Target, profilin-1 (pfn-1) from Caenorhabditis elegans: MSGWNAYIDTMTAAAPSIKRCAIVGAADGSVWARTEADNVFKASEEELKTFVALFNDVTQVPAKGADIEGVHYVVPRTEESLIFGKKENTGFFAVKTKSAVLIAVYEGPNEVAAQVRKAVESMQTYLNNAGY

Starting binder, a 120-residue nanobody (VHH): EVQLVESGGGLVQPGGSLTLSCAASGFTFDDYPLAWYRQAPGKKRELVAGISSGGDTVYMDSVKGRFTISRDNAKNSVYLQMNSLRAEDTAVYYCAAPKPPPEGYGFDYWGQGTLVTVSS

Folding the sequences together gives this model.
């Protein structure tokens, strides 16, 4: 997945508090790219299929929460193409493009959350403009 | 120099089938995702199907179940099998390949396009 791995590098460089991230297919959760080596993004195929399906109706997600990498997150808010989850000093932002879901798992206090959101939304805009 | 050359377009009746082909050169084909886009008159280009270097696929909703993207890395080629064609599928179809960052963010290389007309 060498071509898609560069987008992973771009997101992690834009927001250093991102510890793990992935680009997955919006239809089935298939992994197009992810962080590897010491920071491997570890989610099962079945977990990712369930996760991307949350975007079919984001209004239901705050009541259920969301699971990524076997970790359950509270979802305090959603937007049409965005899910934000929190657990203790960690969180995630997930955004949907036309064809993909971008997932970034971060660590740090609340002030870094805006930086993470900006990084994933910038990539979301880029991929949507490229037709993904 | 990157080149993408589409072929296989033509006139077909509703319900018919076509196979589009794209021959690629000038880059390490095996390492990159490829895509088919289309542009109907008066509309913006839209993603039809994409295929990762590892073979994972994505489709726009309206073609899912009817179109199949595939790649043959030995032939540096990507294909779009189009079945159950509808008038709405009439468009110029483009094969696309990315530039890697930092030079590009997405599909920056395009072929000349091949016209598909679905008409009774």
């Amino acid at each position: 997945m060498s071509g898609w791995n560069a987008y992973i590098d771009t997101m992690t460089a834009a927001a250093p508090s991102i510890k793990r991230c992935a680009i997955v297919g919006a239809a089935d959760g298939s992994v197009w790219a992810r962080t590897e080596a010491d920071n491997v993004f570890k989610a099962s195929e079945e977990e990712l299929k369930t996760f991307v399906a949350l975007f079919n109706d984001v209004t239901q997600v705050p009541a259920k929460g969301a699971d990524i990498e076997g970790v359950h997150y509270v979802v305090p808010r959603t937007e049409e193409s965005l899910i934000f989850g929190k657990k203790e000093n960690t969180g995630f932002f997930a955004v949907k493009t036309k064809s993909a879901v971008l997932i970034a798992v971060y660590e740090g206090p609340n002030e870094v959350a805006a930086q993470v959101r900006k990084a994933v939304e910038s990539m979301q805009t880029y991929l949507n403009n490229a037709g993904y | 120099e990157v080149q993408l050359v589409e072929s296989g377009g033509g006139l077909v009746q509703p319900g018919g089938s076509l196979t589009l082909s794209c021959a690629a050169s000038g880059f390490t084909f095996d390492d990159y995702p490829l895509a088919w886009y289309r542009q109907a008159p008066g509309k913006k280009r839209e993603l039809v199907a994409g295929i990762s270097s590892g073979g994972d696929t994505v489709y726009m909703d309206s073609v899912k179940g009817r179109f199949t993207i595939s790649r043959d890395n030995a032939k540096n080629s990507v294909y779009l099998q189009m079945n159950s064609l509808r008038a709405e599928d009439t468009a110029v179809y483009y094969c696309a390949a990315p530039k890697p960052p930092p030079e590009g963010y997405g599909f920056d290389y395009w072929g000349q396009g091949t016209l598909v007309t679905v008409s009774s």

The site on the target spans strand residues including His72, Val74, Lys86 and Lys87, a loop carrying Pro76 and Arg77, and helical patches at Pro62 to Lys64 and Asn110 to Arg117. Numbering is sequential along each chain and follows no antibody scheme. Every effect below comes from comparing predicted interfaces, so structures and outcomes alike are computed rather than measured.

## Variant 1

The starting binder is the first template, the best design so far, and it has no reliable pose on the target. The swaps are Pro33 to Ala in CDR1, Val58 to Ile in CDR2 and Pro100 to Glu in CDR3. Together they yield a much tighter predicted binder, which becomes the template.

Binder Ala33 rests on target Pro76 and makes a backbone-to-backbone hydrogen bond with it. Ile58 lies against target Val74, while Glu100 only grazes target Arg77. Replacing proline frees a backbone NH and relaxes the loop, which may allow the pairing at position 33, but no single swap can take the credit.

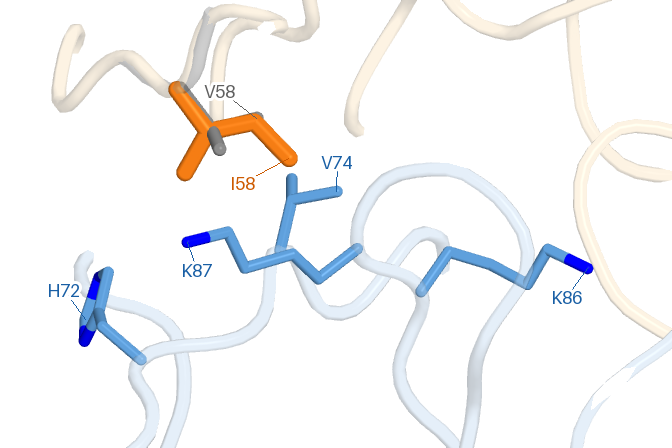
Val58 to Ile, with the old binder laid onto the new pose, the old side chain gray, the new one orange, and target His72, Val74, Lys86 and Lys87 blue. Each close-up shows one of several predicted models, with close polar atoms joined by dashes; a bond that most other predictions lack is treated as absent in the text.

## Variant 2

CDR3 takes Pro98 to Tyr, Pro102 to Tyr and Glu103 to Ile. In the template, Pro98 sits against target Pro76 and Arg77, and the backbones of Pro102 and Glu103 hydrogen-bond to target Arg117 and Arg77, respectively. Following these swaps, the binder is predicted to bind far more weakly, and the template stays.

No dependable pose remains. The prolines may hold CDR3 in a shape that presents its backbone to the arginines, a shape that bulky, more flexible replacements could lose.

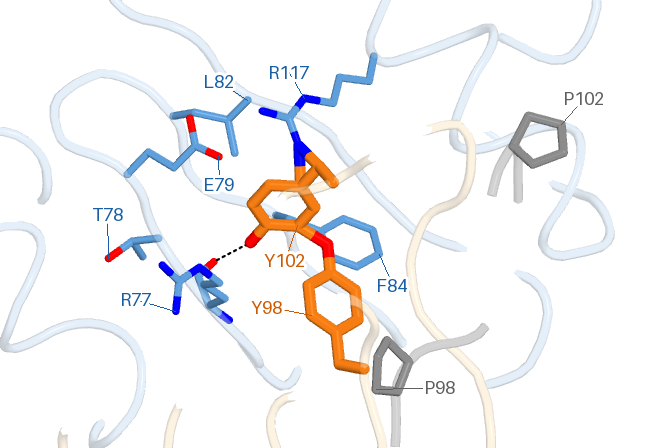
Pro102 to Tyr and Pro98 to Tyr near target Arg77, Glu79, Phe84 and Arg117, with the old binder laid onto the new pose.

## Variant 3

Ile58 to Val and Glu100 to Pro restore two starting residues, alongside Pro102 to Thr. The old residues meet target Val74, Arg77 (lightly) and Arg117, in that order. The variant is annotated as strongly lowering predicted affinity and is dropped.

The binder cannot be placed with confidence. Adding one proline to CDR3 while removing another could reshape the loop, though the swap at 58 cannot be separated from these.

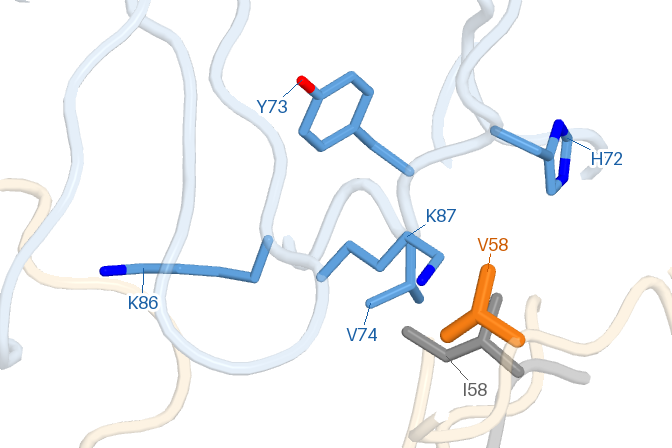
Ile58 to Val beside target His72, Tyr73, Val74, Lys86 and Lys87.

## Variant 4

Ile58 to Val and Glu100 to Pro now come with Pro102 to Asp, again changing the residues that meet target Val74, Arg77 and Arg117. Applied to the template, they yield a far looser predicted binder and are discarded.

The pose is again uncertain. A neutral and an acidic residue at binder position 102 fare alike, which suggests that the cause lies in the loss of Pro102 or in the shared reversions.

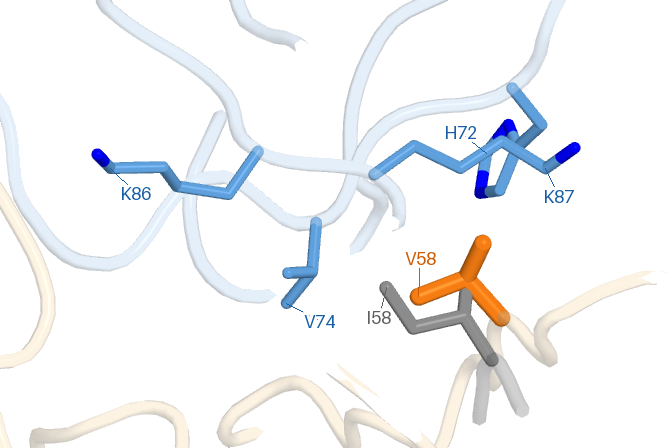
Ile58 to Val beside target His72, Val74, Lys86 and Lys87.

## Variant 5

Thr57 to Ile joins Ile58 to Val and Glu100 to Pro. Binder Thr57 has no persistent contact, while Ile58 touches target Val74 and Glu100 skims target Arg77. After these swaps, modelled binding is much weaker, so the template is unchanged.

A defined pose is lost even with binder Pro102 and Ala33 in place. The two reversions are the common thread of variants 3 to 5, although Ile57 may carry its own cost.

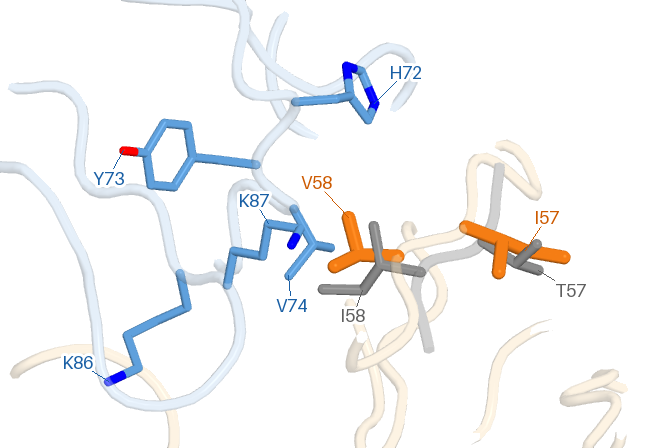
Ile58 to Val and Thr57 to Ile with target His72, Tyr73, Val74, Lys86 and Lys87.

## Variant 6

CDR2 takes Ser52 to Val, Gly54 to Glu and Ile58 to Tyr. The Ser52 side chain and Gly54 backbone hydrogen-bond to the backbone of target Ala63, and Ile58 leans on target Val74. This variant is computed to be sharply affinity-lowering and is set aside.

It has no trustworthy pose. CDR2 runs close to the target here, so crowding by larger side chains is a plausible cause.

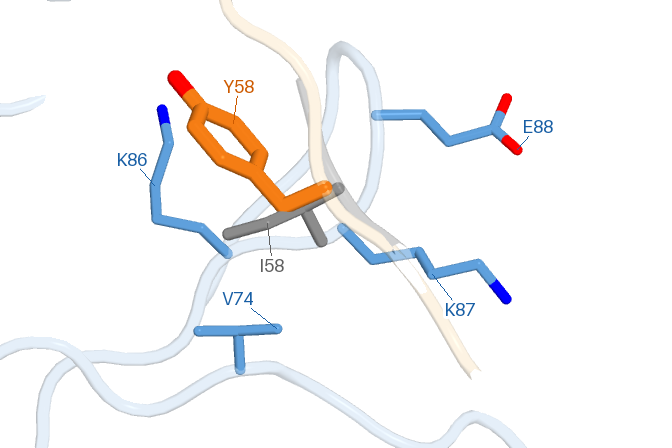
Ile58 to Tyr near target Val74, Lys86, Lys87 and Glu88, with the old binder laid onto the new pose.

## Variant 7

The swaps are Ser52 to Gly, Ile58 to Val and Tyr109 to Ser. Ser52 bonds to the backbone of target Ala63, Ile58 touches target Val74, and Tyr109 in CDR3 has no lasting contact. The set yields a much tighter binder in the prediction and becomes the template.

Gly52 only brushes target Pro62 and Val74, but Val58 now lies across target His72, Tyr73 and Val74. Binder Asp56 gains packing against target Lys64 and His72, and framework Leu47 against target Lys86. Smaller side chains may let CDR2 settle closer, outweighing the lost hydrogen bond. Since Val58 is acceptable here, suspicion for variants 3 to 5 shifts toward Glu100 to Pro.

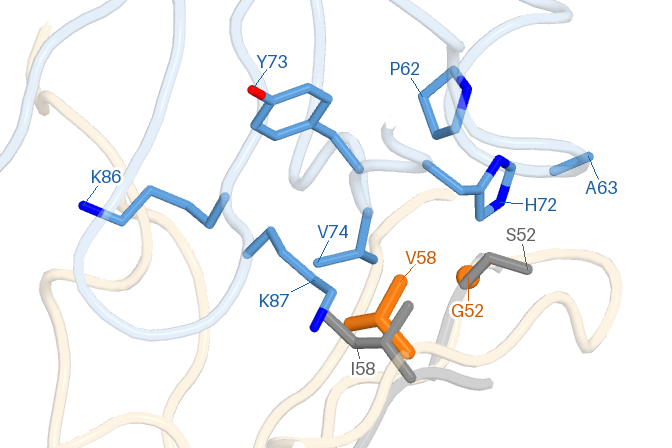
Ile58 to Val and Ser52 to Gly with target Pro62, Ala63, His72, Tyr73 and Val74.

## Variant 8

This variant combines Ala33 to Leu, Asp56 to Glu and Tyr59 to Asn. Ala33 pairs with target Pro76, Asp56 touches target Lys64 and hydrogen-bonds to target His72, and the Tyr59 backbone bonds to target Lys87. Following the swaps, the binder is expected to bind far more weakly, and none is kept.

No clear pose emerges. Leucine may be too large beside target Pro76, or glutamate too long for the bond to His72, but the effects are not separable.

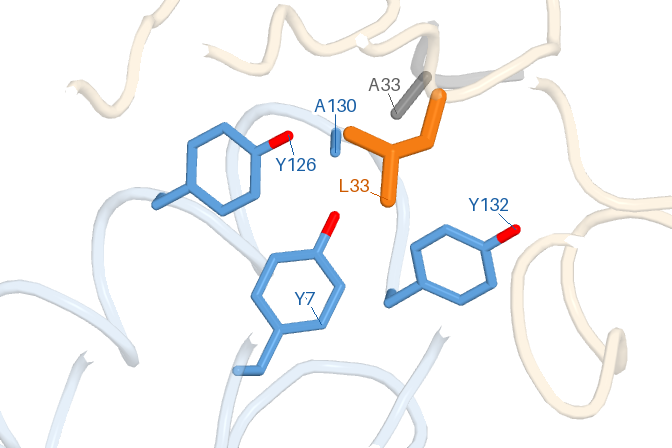
Ala33 to Leu with target Tyr7, Tyr126, Ala130 and Tyr132, with the old binder laid onto the new pose.

## Variant 9

Gly55 to Asp changes a CDR2 residue that lightly touches target Ala63. The variant is annotated as roughly preserving predicted affinity, and the template stays.

Asp55 touches Ala63 just as lightly. Binder Tyr105 gains contact with target Phe93 and Asn110, while Val58 loses target His72 and Tyr73, and binder Asp61 loses its salt bridge to target Lys87. These shifts may cancel.

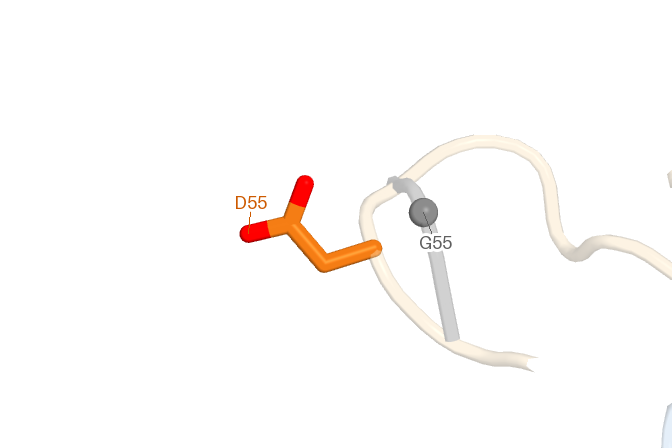
Gly55 to Asp, with no target residue close enough to be drawn.

## Variant 10

Asp31 to Thr alters a CDR1 residue that grazes target Pro62. It yields a binder predicted to be about equivalent to the template, and is not adopted.

Thr31 keeps the same faint contact, and the salt bridge from binder Asp61 to target Lys87 drops out. Position 31 seems too peripheral for its charge to matter much.

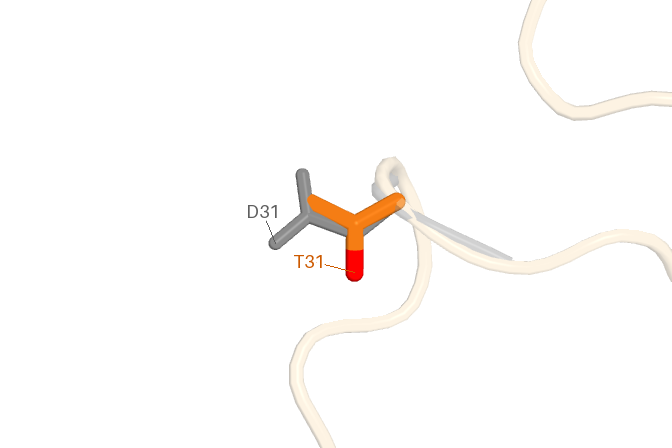
Asp31 to Thr, with no target residue near enough to appear.

## Variant 11

Ser53 to Thr is paired with Glu100 to Ser. Ser53 rests on target Pro62 and hydrogen-bonds to the backbones of Pro62 and Ala63, while Glu100 just reaches target Arg77. With both swaps, predicted binding is far weaker, and the template holds.

The binder no longer has a settled pose. Either the added methyl group disturbs CDR2, or Glu100 matters in a way its slight contact does not explain.

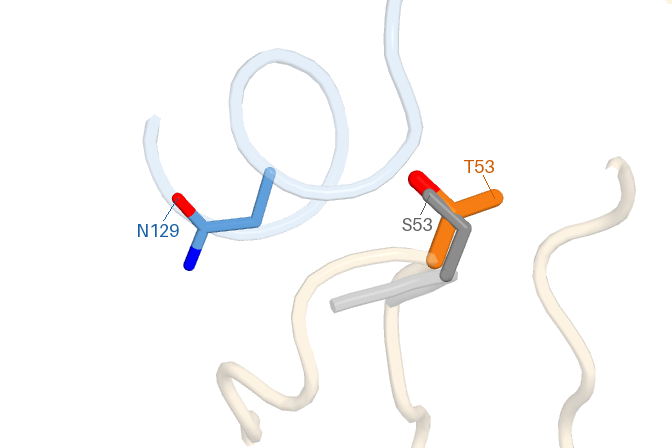
Ser53 to Thr with target Asn129, with the old binder laid onto the new pose.

## Variant 12

Asp31 to Thr returns, together with Ser109 to Tyr. Asp31 skims target Pro62, and Ser109 has no stable contact. The variant is computed to be slightly affinity-enhancing and becomes the template.

Thr31 still only skims Pro62, and Tyr109 makes no stable contact either, but binder Val58 adds packing against target Lys87. Comparison with variant 10 points to Tyr109 for the small gain, perhaps through indirect support of CDR3.

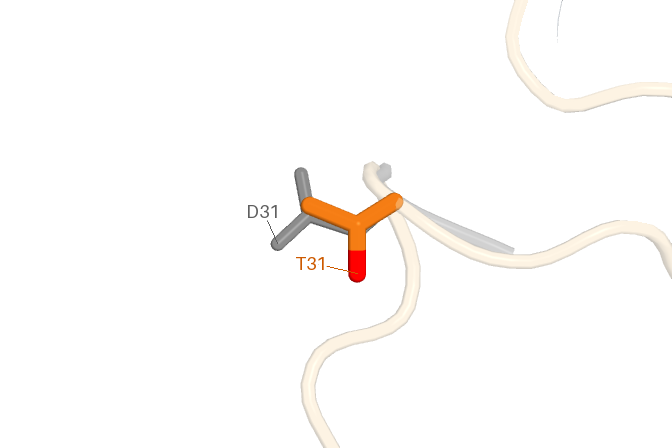
Asp31 to Thr, with no target residue within drawing range.

## Variant 13

The swaps are Ser53 to Phe, Val58 to Ile, Lys99 to Ala, Glu103 to Asn and Tyr105 to Phe. Ser53 engages target Pro62 and Ala63, and Val58 covers target His72 to Val74 and Lys87. The backbones of Lys99 and Glu103 bond to target Arg77, and Tyr105 lies on target Ala113 and Ala114. The set yields a binder modelled as about equal to the template, which stays.

Ala99 and Asn103 keep the bonds to Arg77, as suits contacts made by the backbone. Phe53 keeps its pairing with Pro62 and trades the bond to Ala63 for packing, and Phe105 adds target Arg117. Ile58 loses His72, however, and binder Tyr59 and Asp61 lose their polar links to the target's Lys87 and Glu88 segment. Gains and losses probably balance.

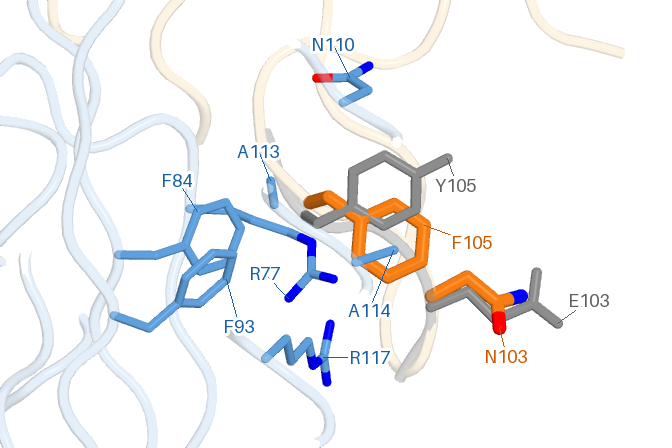
Tyr105 to Phe and Glu103 to Asn with target Arg77, Asn110, Ala113, Ala114 and Arg117.

## Variant 14

Thr31 to Phe and Tyr32 to Val come with Pro98 to Asp and Glu100 to Asp. Tyr32 and Pro98 press against target Arg77, and Pro98 also against target Pro76. Thr31 and Glu100 graze target Pro62 and Arg77, respectively. Following these swaps, the binder is predicted to bind much more weakly, and they are dropped.

Asp98 still touches Pro76 and forms a salt bridge with Arg77, and the CDR3 backbone gains bonds to target Arg77, Lys86 and Asn110. Yet Phe31, Val32 and Asp100 make no consistent contact, and binder Ala33 and Ser53 lose their hydrogen bonds to target Pro76, Pro62 and Ala63. The new charge pair apparently cannot make up for unseating CDR1 and CDR2.

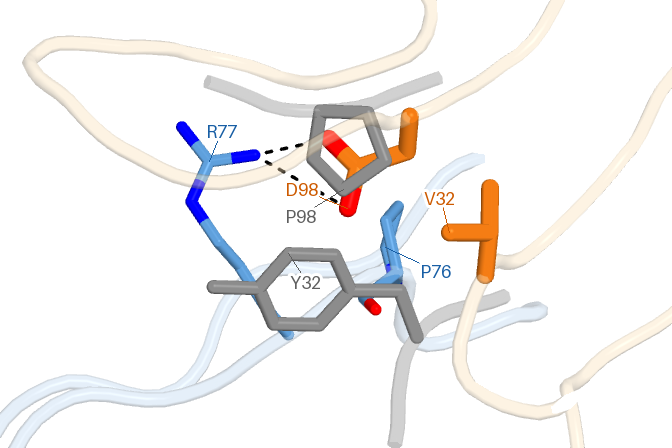
Pro98 to Asp and Tyr32 to Val beside target Pro76 and Arg77.

## Variant 15

The swaps are Leu34 to Met, Ile51 to Val, Ser53 to Thr, Gly54 to Ala and Tyr59 to Phe. Leu34 has no regular contact, and Ile51 brushes target Val74. Ser53 bonds to target Pro62 and Ala63, which Gly54 grazes, and the Tyr59 backbone bonds to target Lys87. The variant is annotated as slightly enhancing predicted affinity and becomes the template.

Ala54 now sits against Ala63, while the other positions keep their contacts as before. That added packing may supply the gain, though it is not isolated. Thr53 preserves the hydrogen bonds of serine, making Glu100 to Ser the likelier problem in variant 11, although the backgrounds differ.

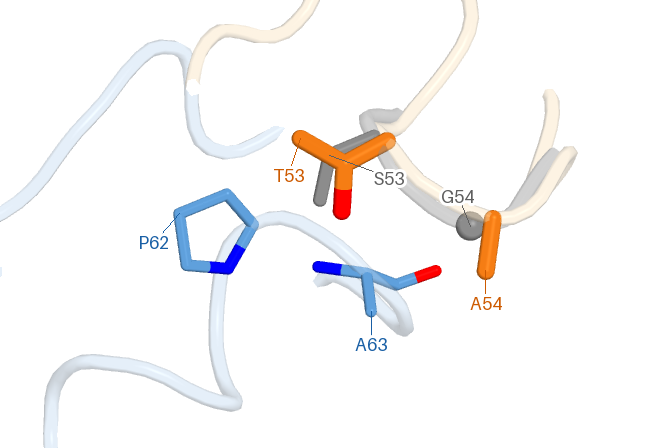
Ser53 to Thr and Gly54 to Ala beside target Pro62 and Ala63.

## The resulting design

Variant 15 is the best design overall, with far better predicted binding than the start: EVQLVESGGGLVQPGGSLTLSCAASGFTFDTYAMAWYRQAPGKKRELVAGVGTAGDTVFMDSVKGRFTISRDNAKNSVYLQMNSLRAEDTAVYYCAAPKEPPEGYGFDYWGQGTLVTVSS

It carries Asp31 to Thr, Pro33 to Ala, Leu34 to Met, Ile51 to Val, Ser52 to Gly, Ser53 to Thr, Gly54 to Ala, Tyr59 to Phe and Pro100 to Glu.

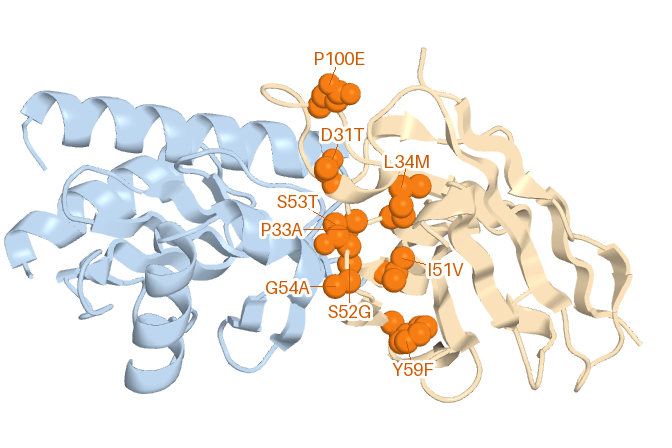
The whole final complex, with the target pale blue, the binder pale orange and side chains that differ from the start as orange spheres.

## What this target wants

The predictions favor a close fit rich in backbone hydrogen bonds. In CDR1 and CDR2, that means compact residues: Ala33 against target Pro76, and Gly52, Ser or Thr53, and Gly or Ala54 by target Pro62 and Ala63. Binder Asp56 offers a short polar side chain to target His72, and Val58 a modest hydrophobic one to the strand around target Val74. Framework Leu47, Met60 and Asp61 extend the interface over target Lys86 to Glu88.

Target Arg77 is enclosed by binder Tyr32, Pro98 and Pro101, and both it and target Arg117 bond to the CDR3 backbone. The favored loop keeps its prolines at 98, 101 and 102, with aromatic side chains at 105, on target Ala113 and Ala114, and at 107, on target Val74, Pro76 and Lys86. It also keeps Glu100, since every variant replacing it fares far worse, though never with that swap alone.

Binder positions 31, 55 and 99 look tolerant, and 53 can hold even phenylalanine. The predictions disfavor combinations that add bulk at 33 or across 52, 54 and 58, strip prolines from CDR3, or gain a salt bridge at the expense of the backbone pairing with target Pro62 and Pro76.